Biochemist: What is the starting design, and how does it sit on its target?

Structural biologist: It is a helical minibinder of 84 residues, modelled against a YCII-related domain-containing protein. Every structure and outcome here is a computational prediction, with no assay behind it.

Biochemist: The target sequence is: MYYALFYDYVPGILERRGPFRPGHLDLVRAHHERGELLMAGAWGEPVDGALFIFKADGPETIEAFVESDPYVKNGLVVAHRIRQWNVVTGGGEQ

The starting binder is: SVEERIEAAFDLQIKNADRLSEEVMEKAGRLFRDAIRTMREGDPEETREAAEELREALEELAEEAAEKDPEAGEILREIAEILR

Predicted starting complex, target first:
Amino acid sequence: MYYALFYDYVPGILERRGPFRPGHLDLVRAHHERGELLMAGAWGEPVDGALFIFKADGPETIEAFVESDPYVKNGLVVAHRIRQWNVVTGGGEQ
Amino acid sequence: SVEERIEAAFDLQIKNADRLSEEVMEKAGRLFRDAIRTMREGDPEETREAAEELREALEELAEEAAEKDPEAGEILREIAEILR
Repeated sequence: MYYALFYDYVPGILERRGPFRPGHLDLVRAHHERGELLMAGAWGEPVDGALFIFKADGPETIEAFVESDPYVKNGLVVAHRIRQWNVVTGGGEQ
Repeated sequence: SVEERIEAAFDLQIKNADRLSEEVMEKAGRLFRDAIRTMREGDPEETREAAEELREALEELAEEAAEKDPEAGEILREIAEILR
């Protein structure tokens, strides 16, 4: 199953994330290497959010990512949402 | 403004990330997240209330942290003082 994880960041995330970015990128890499996190990117001008595309058996994998993320733990993410995503085009199954 | 004080306090916390334990940073991070969310979504009165709640919670965290690390307590009190 595919899931979309949405982050809403604090203002000035690019200036504030520095101390936490190495741990965040390590987490991203670990989930990507396990085949769970397929794509991750930021959006906004200035950057104010992110999207992470997961393939997992349930939302628990995404919940664990959020709970482990230094950005979330240190108050840089003011809100997040997890949505199951029914892929019509792209992806391995359709 | 109170918004500017919340922002300055948050930046001071981040600046001290290498002097505070991961546990203390995470507890403070949750407090700032809640205040910043209120600042973005609330009206000026709610923002003033959130800043006062943040200051009080940071002072409590400072007392707790100081039991193990007096320097952490001093840092957190300095951060809380910005919100006075």

Which parts meet?

Structural biologist: On the binder's first helix, E7 and D11 form salt bridges with target R16, while F10, I14 and A17 cover a patch made of target V10, R16, P19, F20 and L76. The second helix runs past target F20, K73, V78 and V10.

Biochemist: Take the binder swap R33->T. The arginine rests against target V78.

Structural biologist: The predicted loss is large, and no reliable pose emerges. Threonine may be too short to reach, and its branched side chain suits helices poorly.

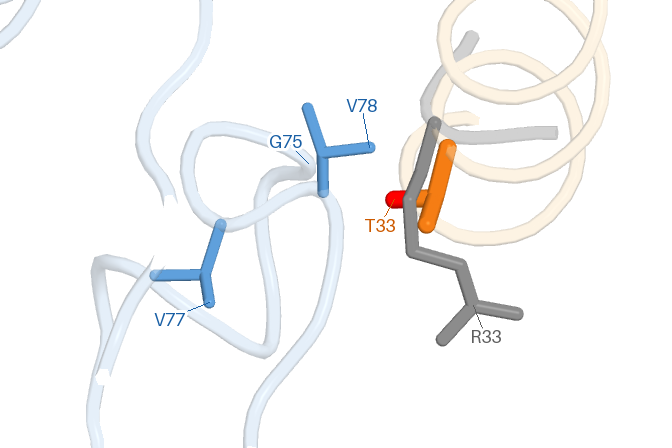
R33->T near target G75, V77 and V78, with the old side chain gray, the new one orange and target residues blue. Dashes in these pictures mark polar contacts in a single prediction; some don't hold up in repeat predictions, and the text doesn't count them.

Biochemist: What about M25->R, where methionine lies against target F20?

Structural biologist: That brings a predicted gain and becomes the best design so far. Arginine only grazes target K73 and N74, so the contacts don't explain the improvement.

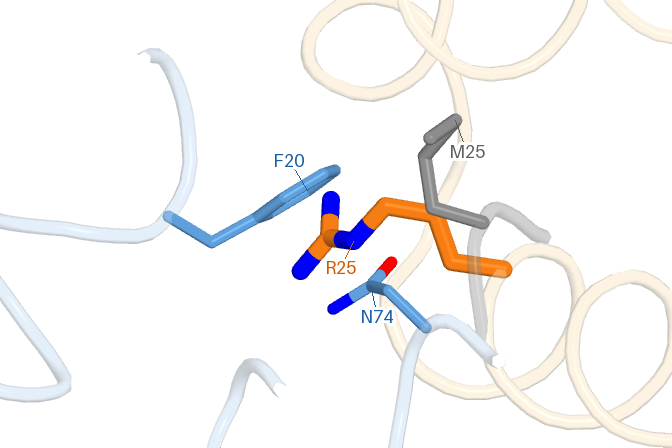
M25->R beside target F20 and N74.

Biochemist: Now R25->G + E26->D + R37->N. R25 grazes target K73 and N74, E26 makes a salt bridge with K73, and R37 leans on target V78, hydrogen-bonding to its backbone.

Structural biologist: A large predicted loss, with the binder's placement uncertain. Shorter side chains may miss their partners and glycine may loosen the helix, but these effects can't be separated.

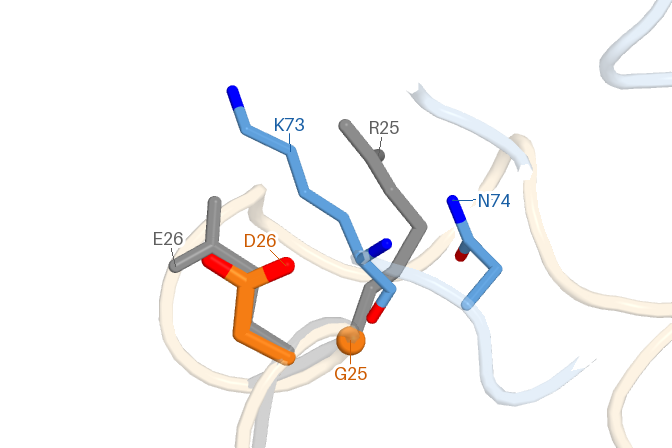
E26->D and R25->G laid onto the earlier pose, near target K73 and N74.

Biochemist: And E26->Q alone? The glutamate both packs and pairs with target K73.

Structural biologist: The mutant shows a predicted loss. Glutamine still lies against K73, but the salt bridge is gone. Since the shapes are similar, the charge probably matters.

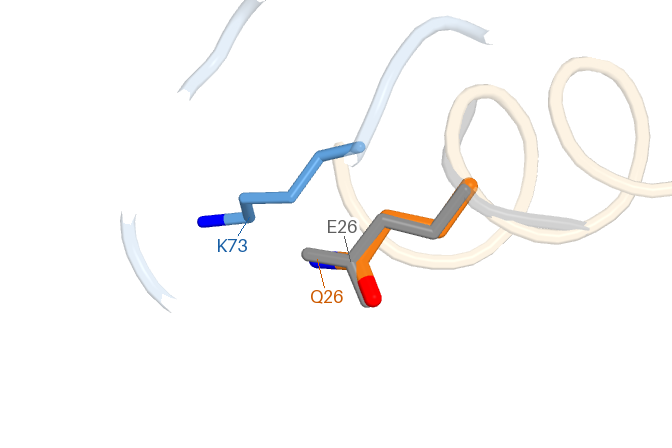
E26->Q beside target K73.

Biochemist: How does E26->L fare against that same target lysine?

Structural biologist: Here the predicted loss is large. Leucine touches K73 too, but offers its charged tip no polar partner, which may be why it trails glutamine.

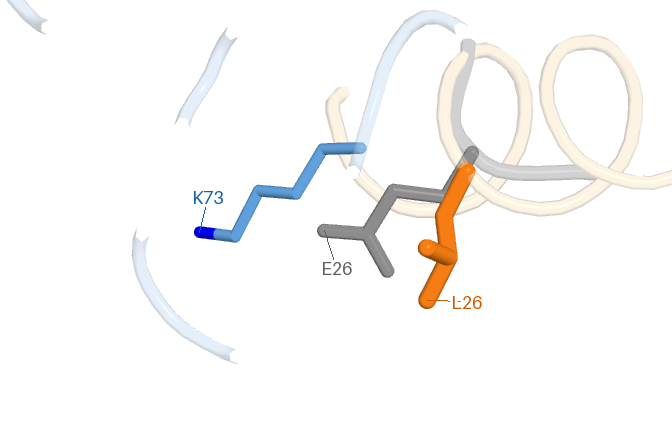
E26->L beside target K73.

Biochemist: Next is D11->N + I14->S + R40->Y. D11 pairs with target R16, I14 covers target R16, P19 and F20, and R40 hydrogen-bonds to the backbone of target Y9.

Structural biologist: Together they give a large predicted loss and no dependable pose. Removing an acid, a hydrophobic side chain or the arginine could each contribute.

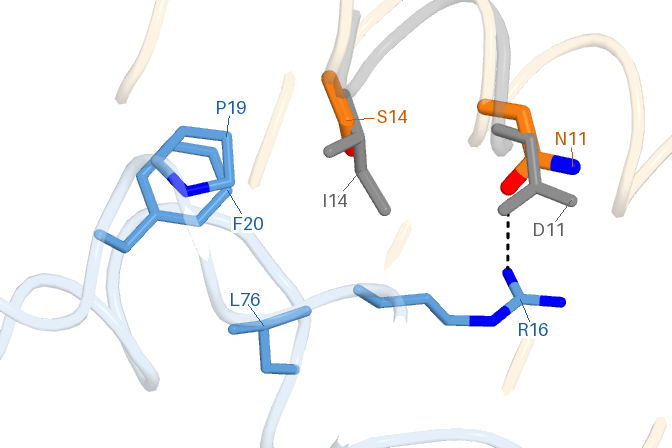
I14->S and D11->N near target R16, P19, F20 and L76.

Biochemist: Consider F10->Y + R25->E + R37->F. F10 sits against target V10, R16 and L76, R25 brushes target K73 and N74, and R37 holds the backbone of target V78.

Structural biologist: Again the predicted loss is large, and the complex is poorly defined. Phenylalanine's side chain cannot make R37's hydrogen bond, and tyrosine's hydroxyl may fit badly, though neither is isolated.

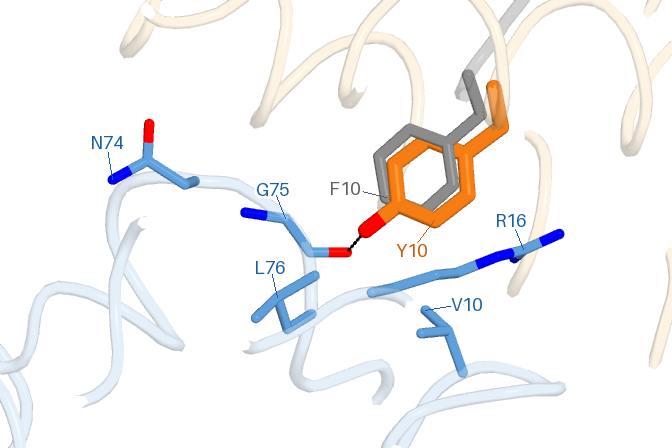
F10->Y among target V10, R16, N74, G75 and L76.

Biochemist: What of I14->V + E22->K + E26->G? I14 covers target R16, P19 and F20, and both glutamates pair with target K73.

Structural biologist: This mutant has a large predicted loss and no clear docking position. Plausibly K73 is left facing a like charge instead of its acidic partners, although the smaller valine could also contribute.

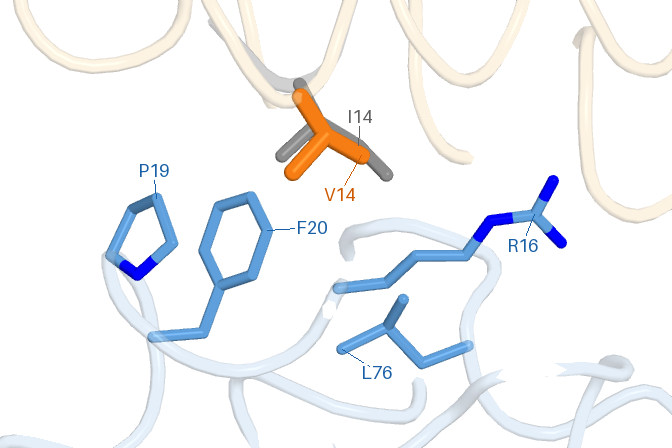
I14->V near target R16, P19, F20 and L76.

Biochemist: Suppose the only swap is I14->E, over that same target patch.

Structural biologist: It causes a large predicted loss by itself, with no trustworthy pose. Despite R16 nearby, the proline and phenylalanine rings probably need a hydrophobic neighbor, and burying a charge is costly.

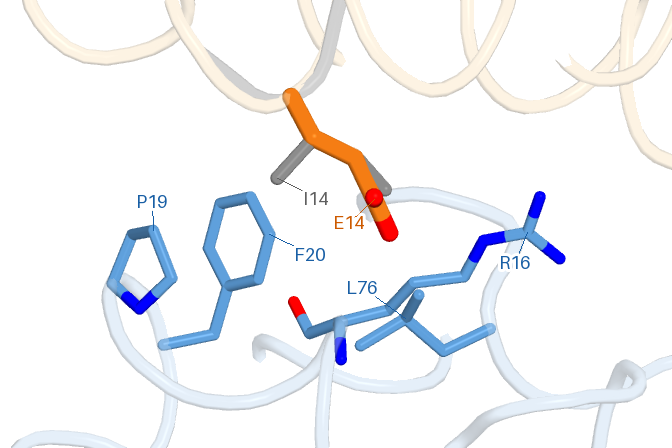
I14->E laid onto the earlier pose, near target R16, P19, F20 and L76.

Biochemist: Then E7->R + R25->K + R37->K. E7 pairs with target R16, R25 skims target K73 and N74, and R37 bonds to the backbone of target V78.

Structural biologist: The result is a large predicted loss, and the binder finds no convincing position. Repulsion between the new R7 and target R16 is one candidate, but the lysines may share responsibility.

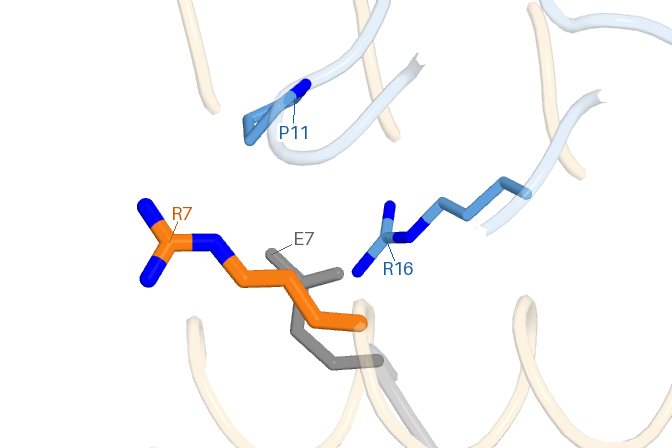
E7->R near target P11 and R16.

Biochemist: How about R33->E + I36->L + R37->Y? On the target, R33 now just brushes G75, V77 and V78, I36 rests on V10, and R37 bonds to V78.

Structural biologist: They yield a predicted loss. E33 and L36 make only glancing contact, and Y37 lies on target A79. Binder R40 gains a salt bridge with target D8, but the bond to V78's backbone disappears, which may be part of the cost.

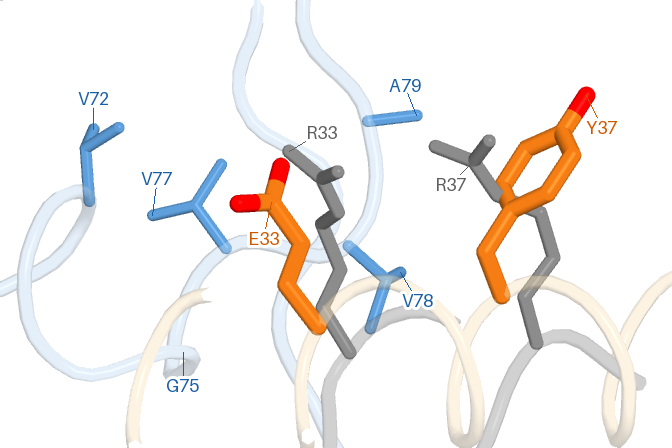
R33->E and R37->Y near target V72, G75, V77, V78 and A79.

Biochemist: Take F10->M + R25->Q + I36->Y. F10 touches target V10, R16 and L76, R25 grazes target K73 and N74, and I36 meets target V10.

Structural biologist: This is a predicted gain, and all three swaps carry into the best design so far. On the target, M10 lies against R16 and L76, Q25 skims F20, K73 and N74, and Y36 covers V10 and P11 while hydrogen-bonding to R16. Binder E7 adds a backbone hydrogen bond with R16, and R40 pairs with target D8. Tyrosine's combination of ring and hydroxyl may help, but credit belongs to the set.

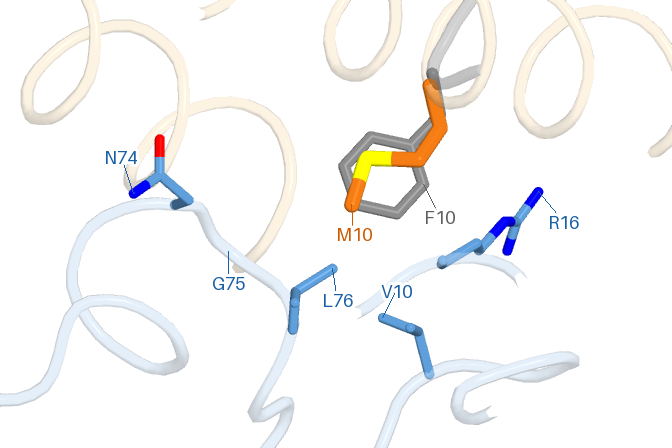
F10->M among target V10, R16, N74, G75 and L76.

Biochemist: From there, M10->V + A17->S + E26->Q? M10 touches target R16 and L76, A17 target F20, and E26 pairs with target K73.

Structural biologist: A large predicted loss follows, without a settled pose. E26->Q was already unfavorable alone, and a shorter valine and polar serine may also weaken the packing.

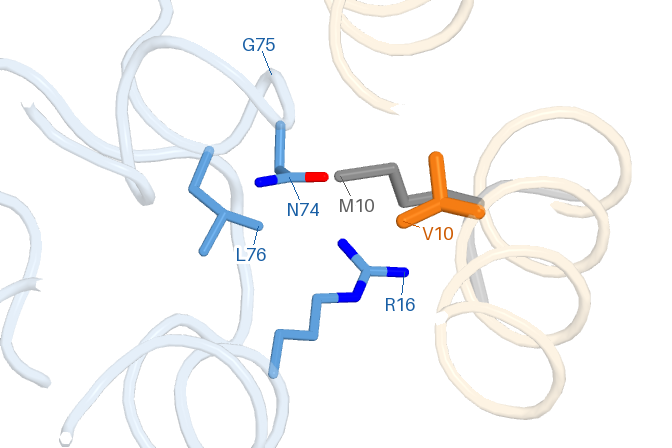
M10->V laid onto the earlier pose, near target R16, N74, G75 and L76.

Biochemist: What does R37->V do alone, given arginine's packing and backbone bond at target V78?

Structural biologist: It comes out as a predicted loss. Valine keeps the packing but drops the hydrogen bond, suggesting that arginine's polar tip is useful here.

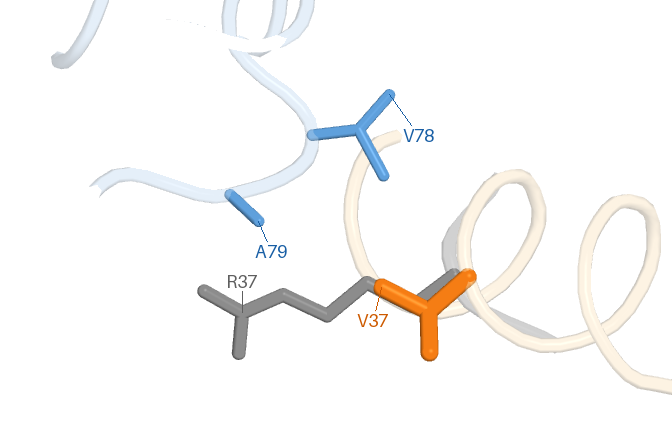
R37->V near target V78 and A79.

Biochemist: And D11->Q, at the salt bridge with target R16?

Structural biologist: The predicted loss is large, leaving the binding mode unresolved. Glutamine is neutral and longer, so R16 probably depends on aspartate's charge, its geometry or both.

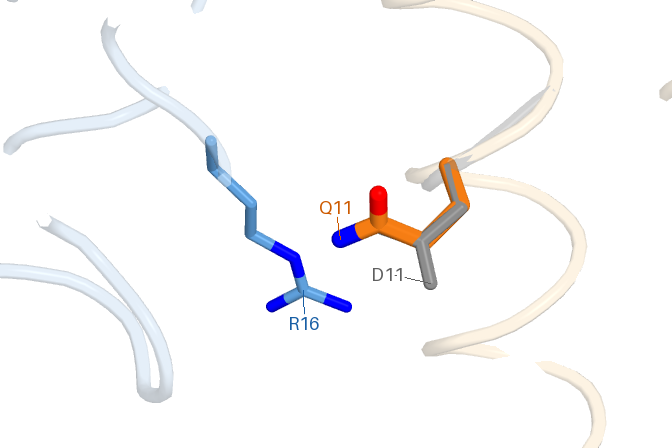
D11->Q laid onto the earlier pose, beside target R16.

Biochemist: What about R40->Q? The arginine pairs with target D8 and touches target V78.

Structural biologist: That gives a predicted loss. Glutamine still meets V78, so the missing salt bridge is the likely cause.

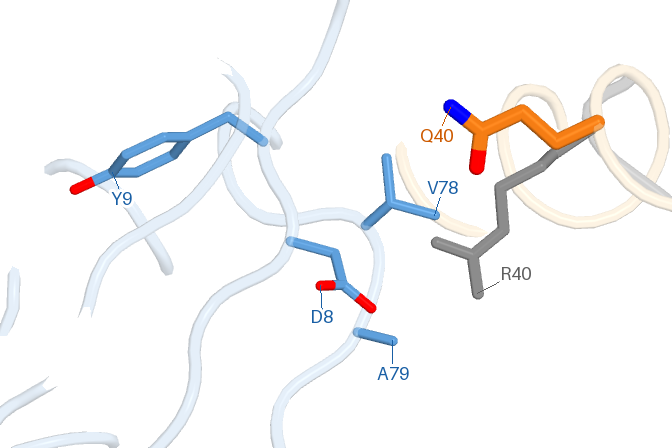
R40->Q near target D8, Y9, V78 and A79.

Biochemist: Now Q13->R, where glutamine has no consistent contact with the target.

Structural biologist: A predicted gain makes this the best design so far. Arginine hydrogen-bonds to the backbone of target N74, probably thanks to its longer reach. Binder E7 now meets target P11, A17 trades target F20 for P19, and R33 stops packing against target V78.

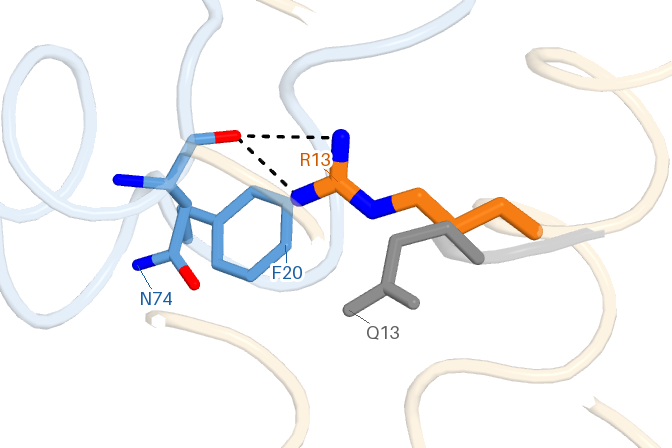
Q13->R near target F20 and N74.

Biochemist: And R33->L, with the arginine now resting on target G75?

Structural biologist: The outcome is a predicted loss. Leucine touches both G75 and V78, and binder R40 also meets V78, so the contacts don't account for it.

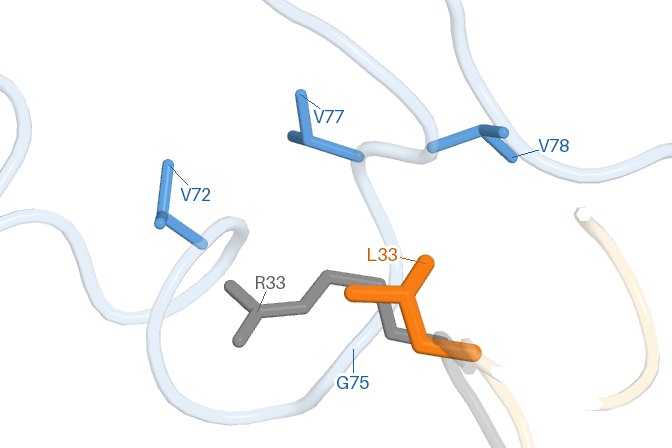
R33->L near target V72, G75, V77 and V78.

Biochemist: Which design is best overall?

Structural biologist: The one carrying F10->M + Q13->R + M25->Q + I36->Y. It shows a large predicted gain over the start, with a confidently modelled interface.

Its sequence is: SVEERIEAAMDLRIKNADRLSEEVQEKAGRLFRDAYRTMREGDPEETREAAEELREALEELAEEAAEKDPEAGEILREIAEILR

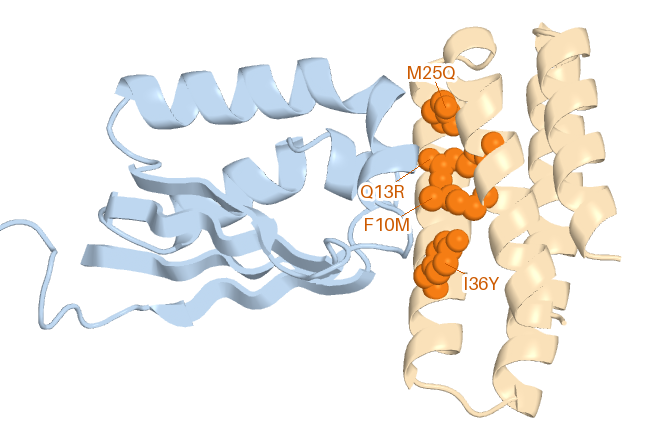
The final complex, with the target pale blue, the binder pale orange and side chains that differ from the start as orange spheres.

Biochemist: So what does this target want from a binder?

Structural biologist: The predictions favor a hydrophobic center with complementary charges around it. Binder I14 and A17 cover target P19, while M10 and Y36 meet target V10 and R16, though those two arrived together. Acids at binder positions 7, 11 and 26 face target R16 and K73, with single swaps supporting D11 and E26. Arginine is favored at 13 and 37, reaching the backbone of target N74 and V78, at 40 opposite target D8, and at 33 for less clear reasons.

They disfavor neutralizing D11 or E26, putting an acid at 14, and replacing arginine at 33, 37 or 40 with shorter, uncharged side chains. Extra hydrophobic contact alone does not ensure better predicted binding.